The target was the DUF4219 domain-containing protein from Spodoptera exigua.

Target sequence: MTTSSNGPYTMEKLKGTENYSTWKFSMKMVLIHEELWEYVEQETSDDKKGNKALARIALSVQPSVIPYIRTAKSAYEAWNNLKKKDVRRQRSMQKTRLTQEFVWN

Starting nanobody, numbered sequentially along its chain: QVQLVESGGGLVQAGGSLRLSCAASGSISDDYAMGWYRQAPGKQRELVAAINRDGLTNYADSVKGRFTISRDNAKNTVYLQMNSLKPGDTAVYYCNLDDLDLPDGLDYWGQGTQVTVSS

This is the structural model for those sequences.
Amino acid sequence: MTTSSNGPYTMEKLKGTENYSTWKFSMKMVLIHEELWEYVEQETSDDKKGNKALARIALSVQPSVIPYIRTAKSAYEAWNNLKKKDVRRQRSMQKTRLTQEFVWN
Amino acid sequence: QVQLVESGGGLVQAGGSLRLSCAASGSISDDYAMGWYRQAPGKQRELVAAINRDGLTNYADSVKGRFTISRDNAKNTVYLQMNSLKPGDTAVYYCNLDDLDLPDGLDYWGQGTQVTVSS
Repeated sequence: MTTSSNGPYTMEKLKGTENYSTWKFSMKMVLIHEELWEYVEQETSDDKKGNKALARIALSVQPSVIPYIRTAKSAYEAWNNLKKKDVRRQRSMQKTRLTQEFVWN
Repeated sequence: QVQLVESGGGLVQAGGSLRLSCAASGSISDDYAMGWYRQAPGKQRELVAAINRDGLTNYADSVKGRFTISRDNAKNTVYLQMNSLKPGDTAVYYCNLDDLDLPDGLDYWGQGTQVTVSS
């Protein structure tokens, strides 16, 4: 056995729309297991736990995704920034799907 | 809105099995997870198992190997097979449907079904 099976932190990092759904589910499960999800689902005044949740999110994304969360001051903002980016991306892909099959490059 | 209908709870002796079902109806988003949480008297509600629309699962450590979550996409129904039940599994079990698109999106909860494991 070469790798630990107890690592929720071995989840694939967020790359973009292609793995957002899976990343979002896995990241939420990690945050729940670490008792941090409440600091993501709403703004909170607990800076220590909130900053820990933000750090978890930031460590789970590829460098190309960092610009979308760099200005976030809370885990709540970071999570919602990523969601807003993905929603706009998915709408754009759907709108041009029949005319452009390769949106990612 | 989403409605969740739970069934399958009850009284069972330690070592026994139960199967919970939860059927979802209404306006369900494209990216959601369903699952089960439980709450025993005097304790906080805790995750038991969850499954996303693609079949990726997650389990609480305390139930791994004993409980299995599964789903039927055609019926928008999730199942929790609970084997090798212990008195410590006694709780109200709640079905949950989670809109993964928004942290402030509304989770939907069932009414809860009692599971009682006697020794």

All structures and changes in binding were computed predictions, and none was checked by experiment.

## Round 1: D98N and L100F

Per the model, D98N and L100F, both in the binder's CDR3 loop, probably lowered affinity. F100 reached the target's F25 as well as K24, but N98 replaced a salt bridge to target K28 with a neutral hydrogen bond, and binder D107 came near the like-charged target E41. These electrostatic costs may have outweighed the added packing. The starting sequence remained the working design.

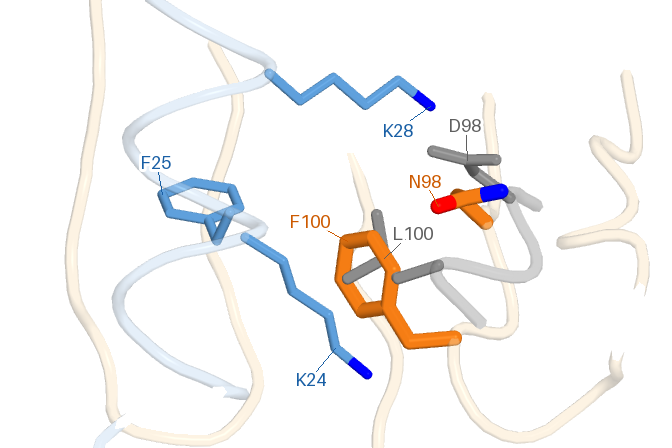
D98N and L100F near target K24, F25 and K28, with old side chains gray, new ones orange and target residues blue. Here and below, any dashes link polar atoms that lie close in one sampled model; the discussion ignores those that don't recur across predictions.

## Round 2: D54R

With D54R in CDR2, the binder's predicted hold loosened sharply. D54 had only grazed target T22, and the variant could not be placed reliably. Reversing the charge and adding bulk is a drastic change, but so faint a contact did not explain the loss.

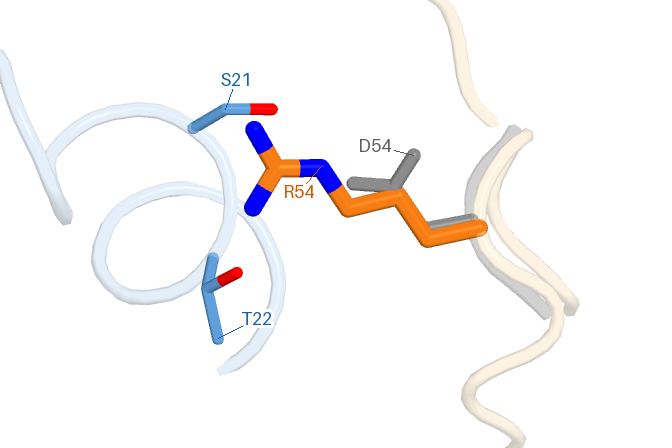
D54R laid onto the earlier pose, beside target S21 and T22.

## Round 3: D104S and D107N

Grafting D104S and D107N onto the working design improved its modelled grip, and both CDR3 mutations were kept. The aspartates had only brushed target K83 and K28, and their replacements made little contact. The gains lay elsewhere: binder L47 met target H33, and the L102 backbone hydrogen-bonded to K83, although binder A50 left target M29. Shedding negative charge may have helped the loop settle near the target's acidic E41.

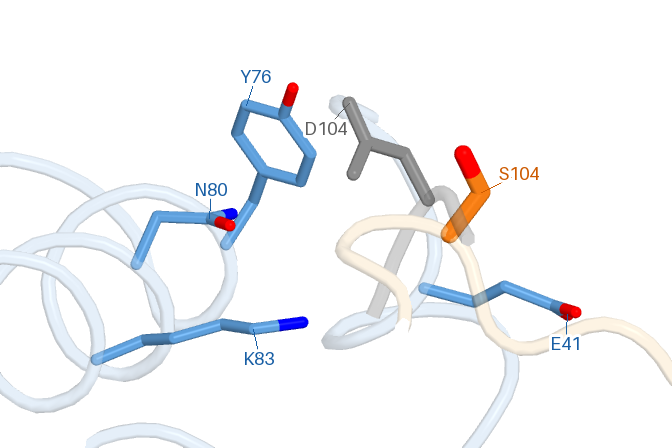
D104S with target E41, Y76, N80 and K83.

## Round 4: N58A

N58A in CDR2 was predicted to impair binding. Alanine still lay against target F25 and M29, but its methyl group could not supply asparagine's hydrogen bond to H33. The binder shifted and lost both contacts gained in round 3, suggesting that this bond helped position it.

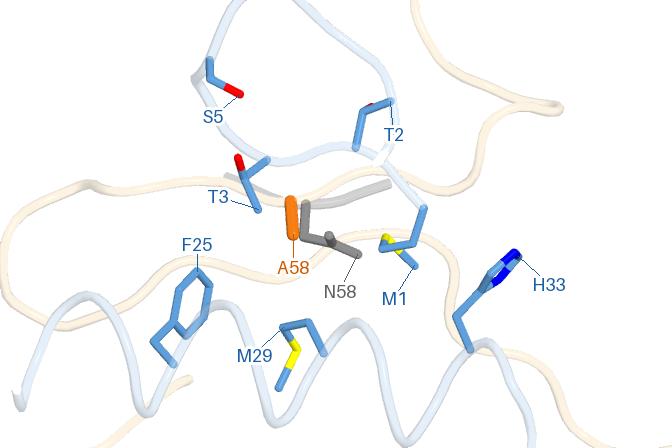
N58A with target residues including F25, M29 and H33.

## Round 5: D98N and S104T

With D98N and S104T in place, computed binding was weaker than for the working design. The salt bridge to target K28 again became a hydrogen bond, T104 found no steady partner, and the contacts gained in round 3 disappeared. Two setbacks involving D98N suggested that its charge mattered, though neither tested it alone.

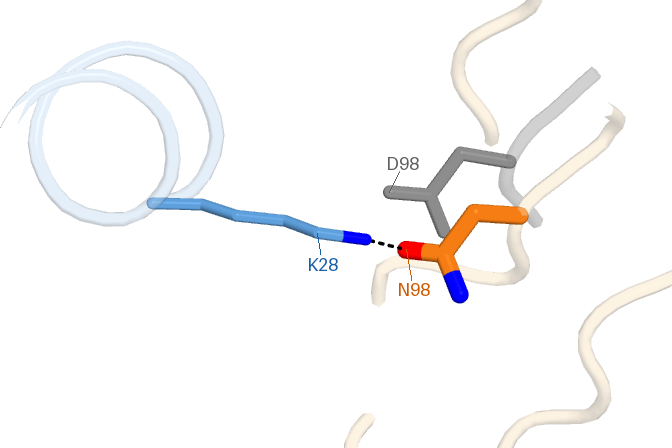
D98N beside target K28.

## Round 6: L100P and L102H

According to the model, L100P and L102H in CDR3 probably reduced affinity. L100 had rested against target K24 and F25, with a backbone hydrogen bond to K24. Proline, which restricts the backbone and lacks an amide hydrogen, kept only the K24 packing. H102 lost the backbone bond to target K83, so either mutation could have been responsible.

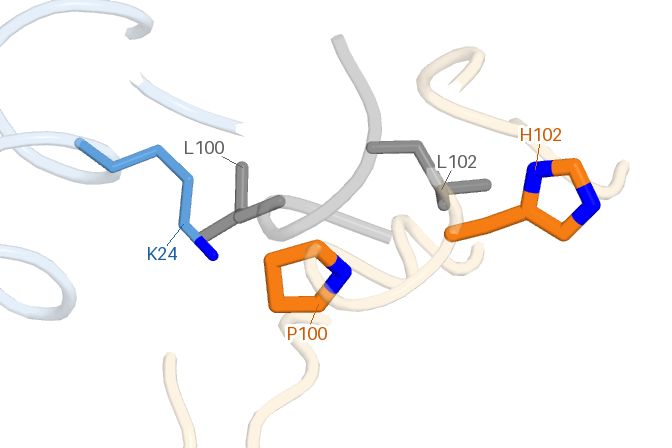
L100P and L102H near target K24, with the old binder laid onto the new pose.

## Round 7: L56F and P103R

With L56F in CDR2 and P103R in CDR3, the predicted hold loosened. F56 kept leucine's contact with target F25 and added T22, but binder L47 lost target H33. R103, like the proline, only skimmed target K83, where its positive charge may have been unwelcome.

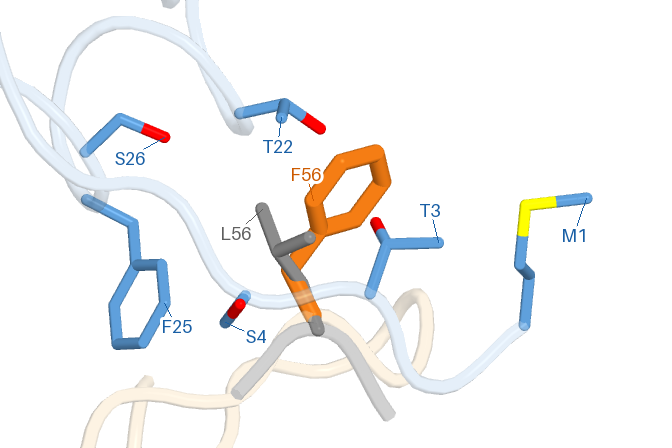
L56F with target residues including T22, F25 and S26.

## Round 8: D31W and L56G

Adding D31W and L56G greatly loosened the modelled grip. D31 in CDR1 had formed a hydrogen bond to target S21 and a salt bridge to K24, while L56 had leaned on target F25. No dependable bound arrangement emerged, plausibly because tryptophan removed the charge and glycine removed the packing side chain.

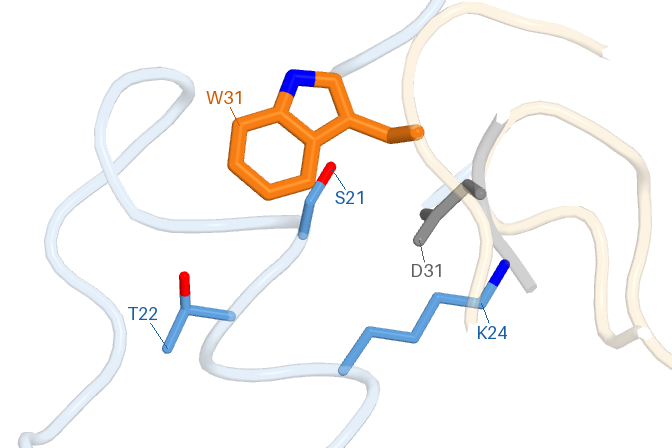
D31W with target S21, T22 and K24.

## Round 9: L100I and L102V

For L100I with L102V, the prediction was a probable impairment. I100 still touched target K24 but lost F25, and the backbone hydrogen bonds from these positions to K24 and K83 both vanished. Isoleucine and valine branch closer to the backbone than leucine does, which may have disturbed the loop's shape.

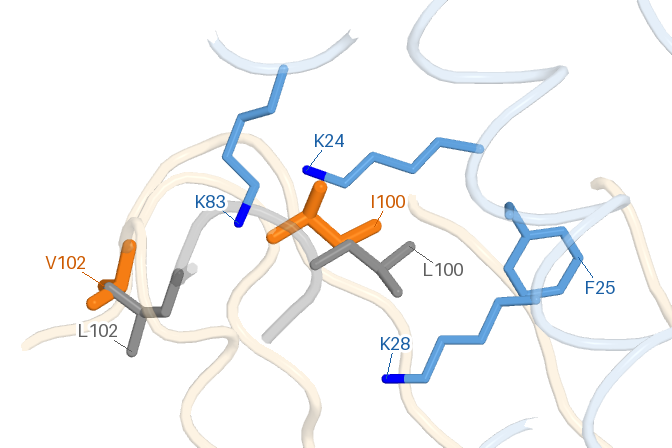
L100I and L102V with target K24, F25, K28 and K83.

## Round 10: L100R

With L100R in place, predicted binding was stronger, and the mutation joined the working design. Arginine gave up leucine's contacts and only brushed target K24 and K83, while binder D101 lost a salt bridge to K24. However, binder S104 and N107 gained hydrogen bonds to target N80 and K28, respectively, and A50 regained target M29. The benefit therefore seemed indirect, perhaps from a resettling of CDR3.

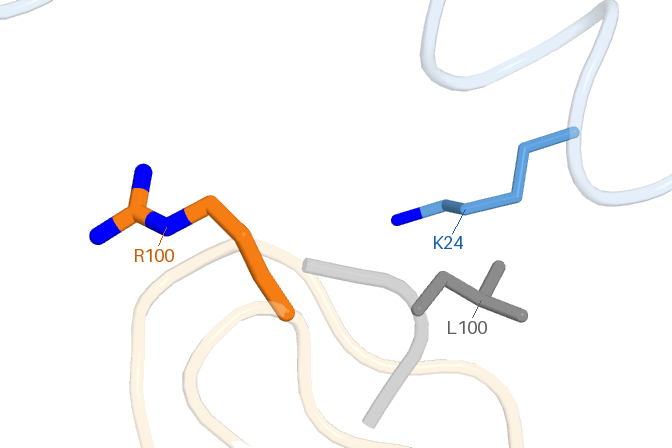
L100R near target K24, with the old binder laid onto the new pose.

## Round 11: R100L and S104V

Per the model, R100L with S104V probably lowered affinity a great deal. Leucine made backbone hydrogen bonds to target K24 and K83, and valine nestled against target W37, V40, E41 and W79, but serine's bond to N80 was gone. Undoing round 10 likely explained part of the drop, and losing the hydroxyl may have added to it.

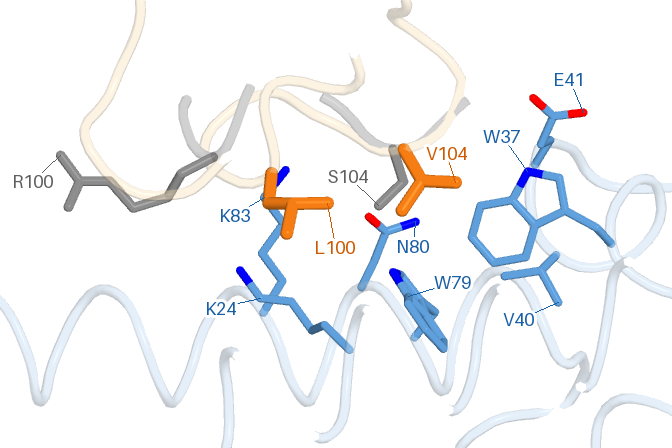
R100L and S104V with target K24, W37, V40, E41, W79, N80 and K83.

## Round 12: D31P and N58T

With D31P and N58T, the computed hold became far looser, and no reliable placement was found. Proline could not reproduce D31's polar bonds to target S21 and K24, and threonine may have been too short to reach target H33 as N58 had. Their effects could not be separated.

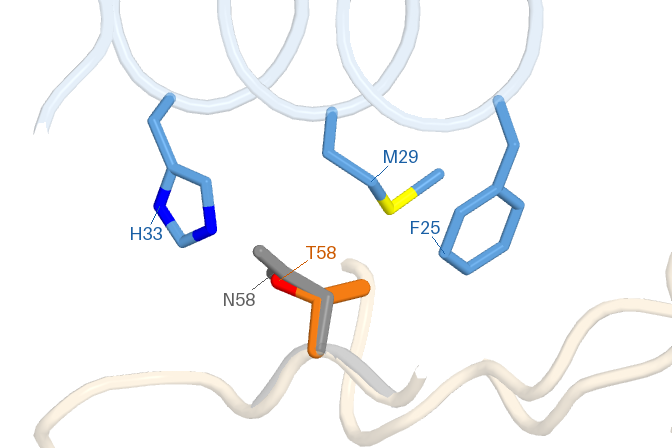
N58T laid onto the earlier pose, with target F25, M29 and H33.

## Round 13: A50V

Grafting A50V onto the working design severely weakened its predicted grip. This CDR2 alanine had sat against target F25 and M29. The variant had no trustworthy pose to inspect, but valine's extra methyl groups probably crowded an already snug site.

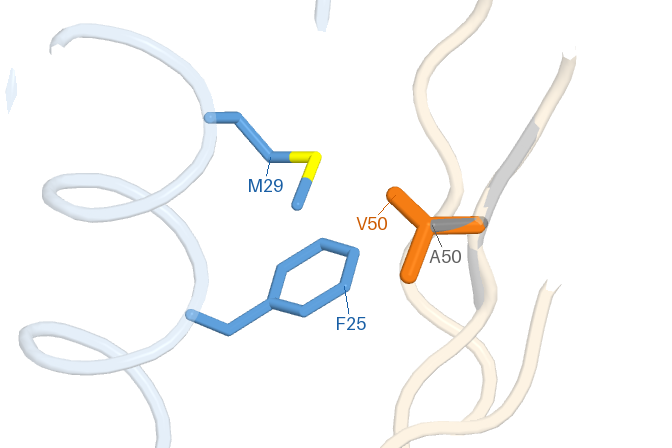
A50V laid onto the earlier pose, with target F25 and M29.

## Round 14: N58I

N58I was modelled as a large impairment, leaving the binder's position uncertain. Asparagine had touched target M29 and hydrogen-bonded to H33. Isoleucine, like alanine, could not make that bond, and its branched bulk may explain the steeper loss.

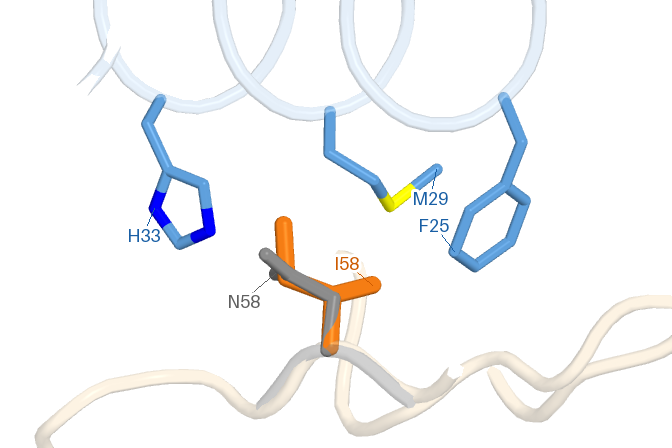
N58I laid onto the earlier pose, with target F25, M29 and H33.

## Round 15: P103E

With P103E in place, computed binding was stronger, and the mutation was carried forward. Proline had grazed target K83, and glutamate only skimmed Y76, N80 and K83. Elsewhere, binder D98 gained a salt bridge and D99 a backbone hydrogen bond to target K24, while R100 bonded to the backbone of target T17. L102 lost its bond to K83. Removing proline may have freed the loop, and a negative charge plausibly suited the nearby lysine.

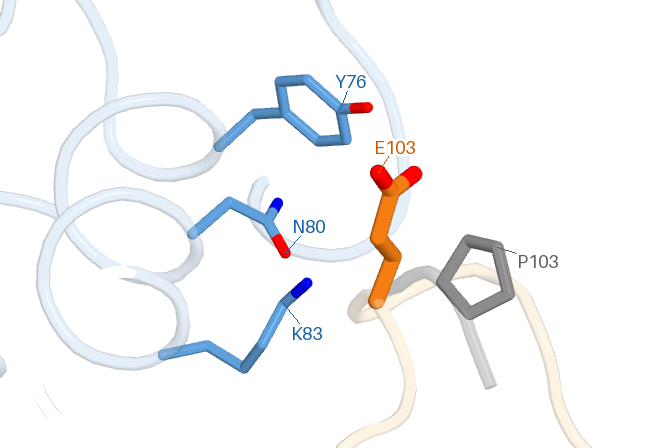
P103E with target Y76, N80 and K83.

## Round 16: D54S and N58D

In the model, D54S with N58D probably left affinity about the same, and neither was kept. S54 lost the faint contact with target T22. D58 preserved both the packing against target M29 and the hydrogen bond to H33, consistent with aspartate's similarity to asparagine in shape.

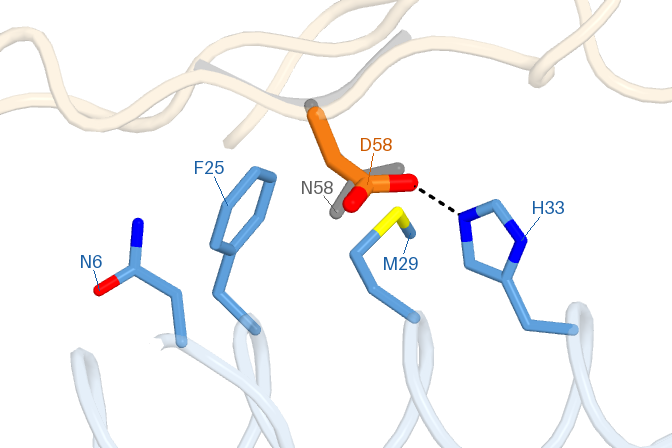
N58D with target N6, F25, M29 and H33.

## Round 17: S104D

With S104D, the predicted hold loosened. By now S104 was tucked against target W37, V40 and W79, hydrogen-bonding to N80 and the V40 backbone. Aspartate merely brushed target K83, and binder D99 and R100 lost backbone bonds to target K24. This partly hydrophobic niche appeared to suit a small hydroxyl better than a charged group.

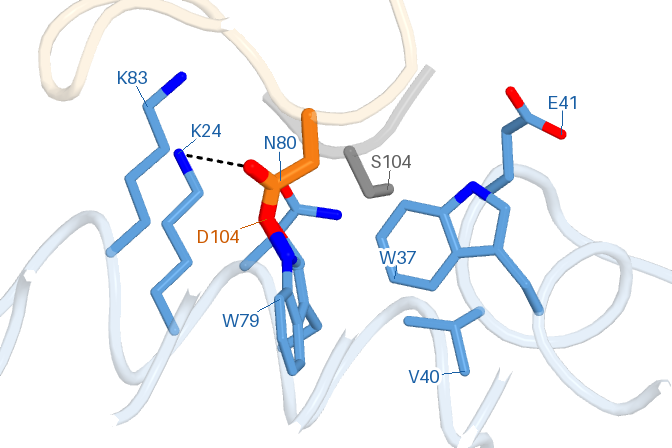
S104D with target K24, W37, V40, E41, W79, N80 and K83.

## Round 18: E103R

Introducing E103R greatly loosened the modelled grip. Glutamate had lain lightly against target Y76, N80 and K83, whereas arginine ended up near the positively charged target R91. Binder D99 and R100 again lost their backbone bonds to K24. Repulsion may have displaced the loop, consistent with the setback involving P103R in round 7.

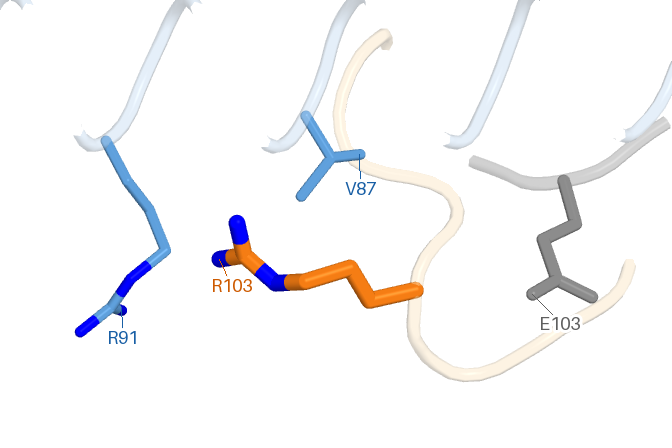
E103R near target V87 and R91, with the old binder laid onto the new pose.

## The final design

The best design was the one from round 15, carrying L100R, P103E, D104S and D107N. It was predicted to bind far better than the starting nanobody, with a confidently modelled interface.

Final sequence: QVQLVESGGGLVQAGGSLRLSCAASGSISDDYAMGWYRQAPGKQRELVAAINRDGLTNYADSVKGRFTISRDNAKNTVYLQMNSLKPGDTAVYYCNLDDRDLESGLNYWGQGTQVTVSS

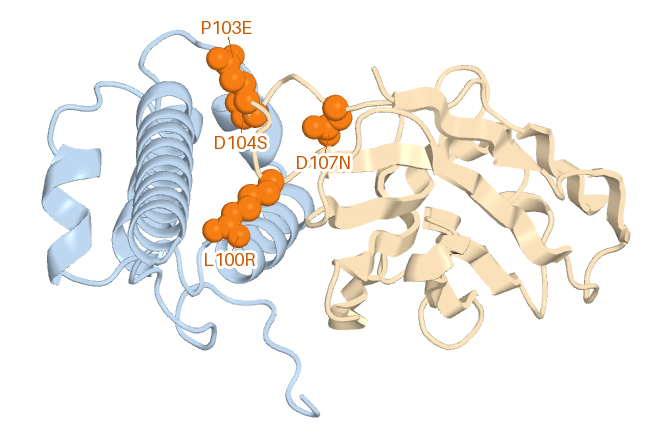
The final complex, with the target pale blue, the binder pale orange and side chains that differ from the start as orange spheres.

## What this target wants

The predictions favored preserving the binder's fit around target F25, M29 and I32, supplied by A33, L47, A50, N52 and L56, with position 50 staying small. Position 58 did best with an asparagine-sized hydrogen-bonding partner for target H33. Aspartates at 31, facing target S21, and at 98, pairing with target K24 and K28, also looked worth keeping, although neither was changed alone.

All the predicted gains came from CDR3 mutations. The model favored arginine at 100, which ultimately lay against target Y20, S21 and Q90 and formed a salt bridge with D86. It also favored glutamate at 103 and serine at 104, accompanied by an asparagine at 107 that bonded to target K28.

The predictions argued against arginine at 54 or 103, extra bulk at 50, nonpolar residues at 58 and aspartate at 104. Less certainly, because they came in pairs, they also disfavored proline at 100 and side chains branching near the backbone at 100, 102 or 104.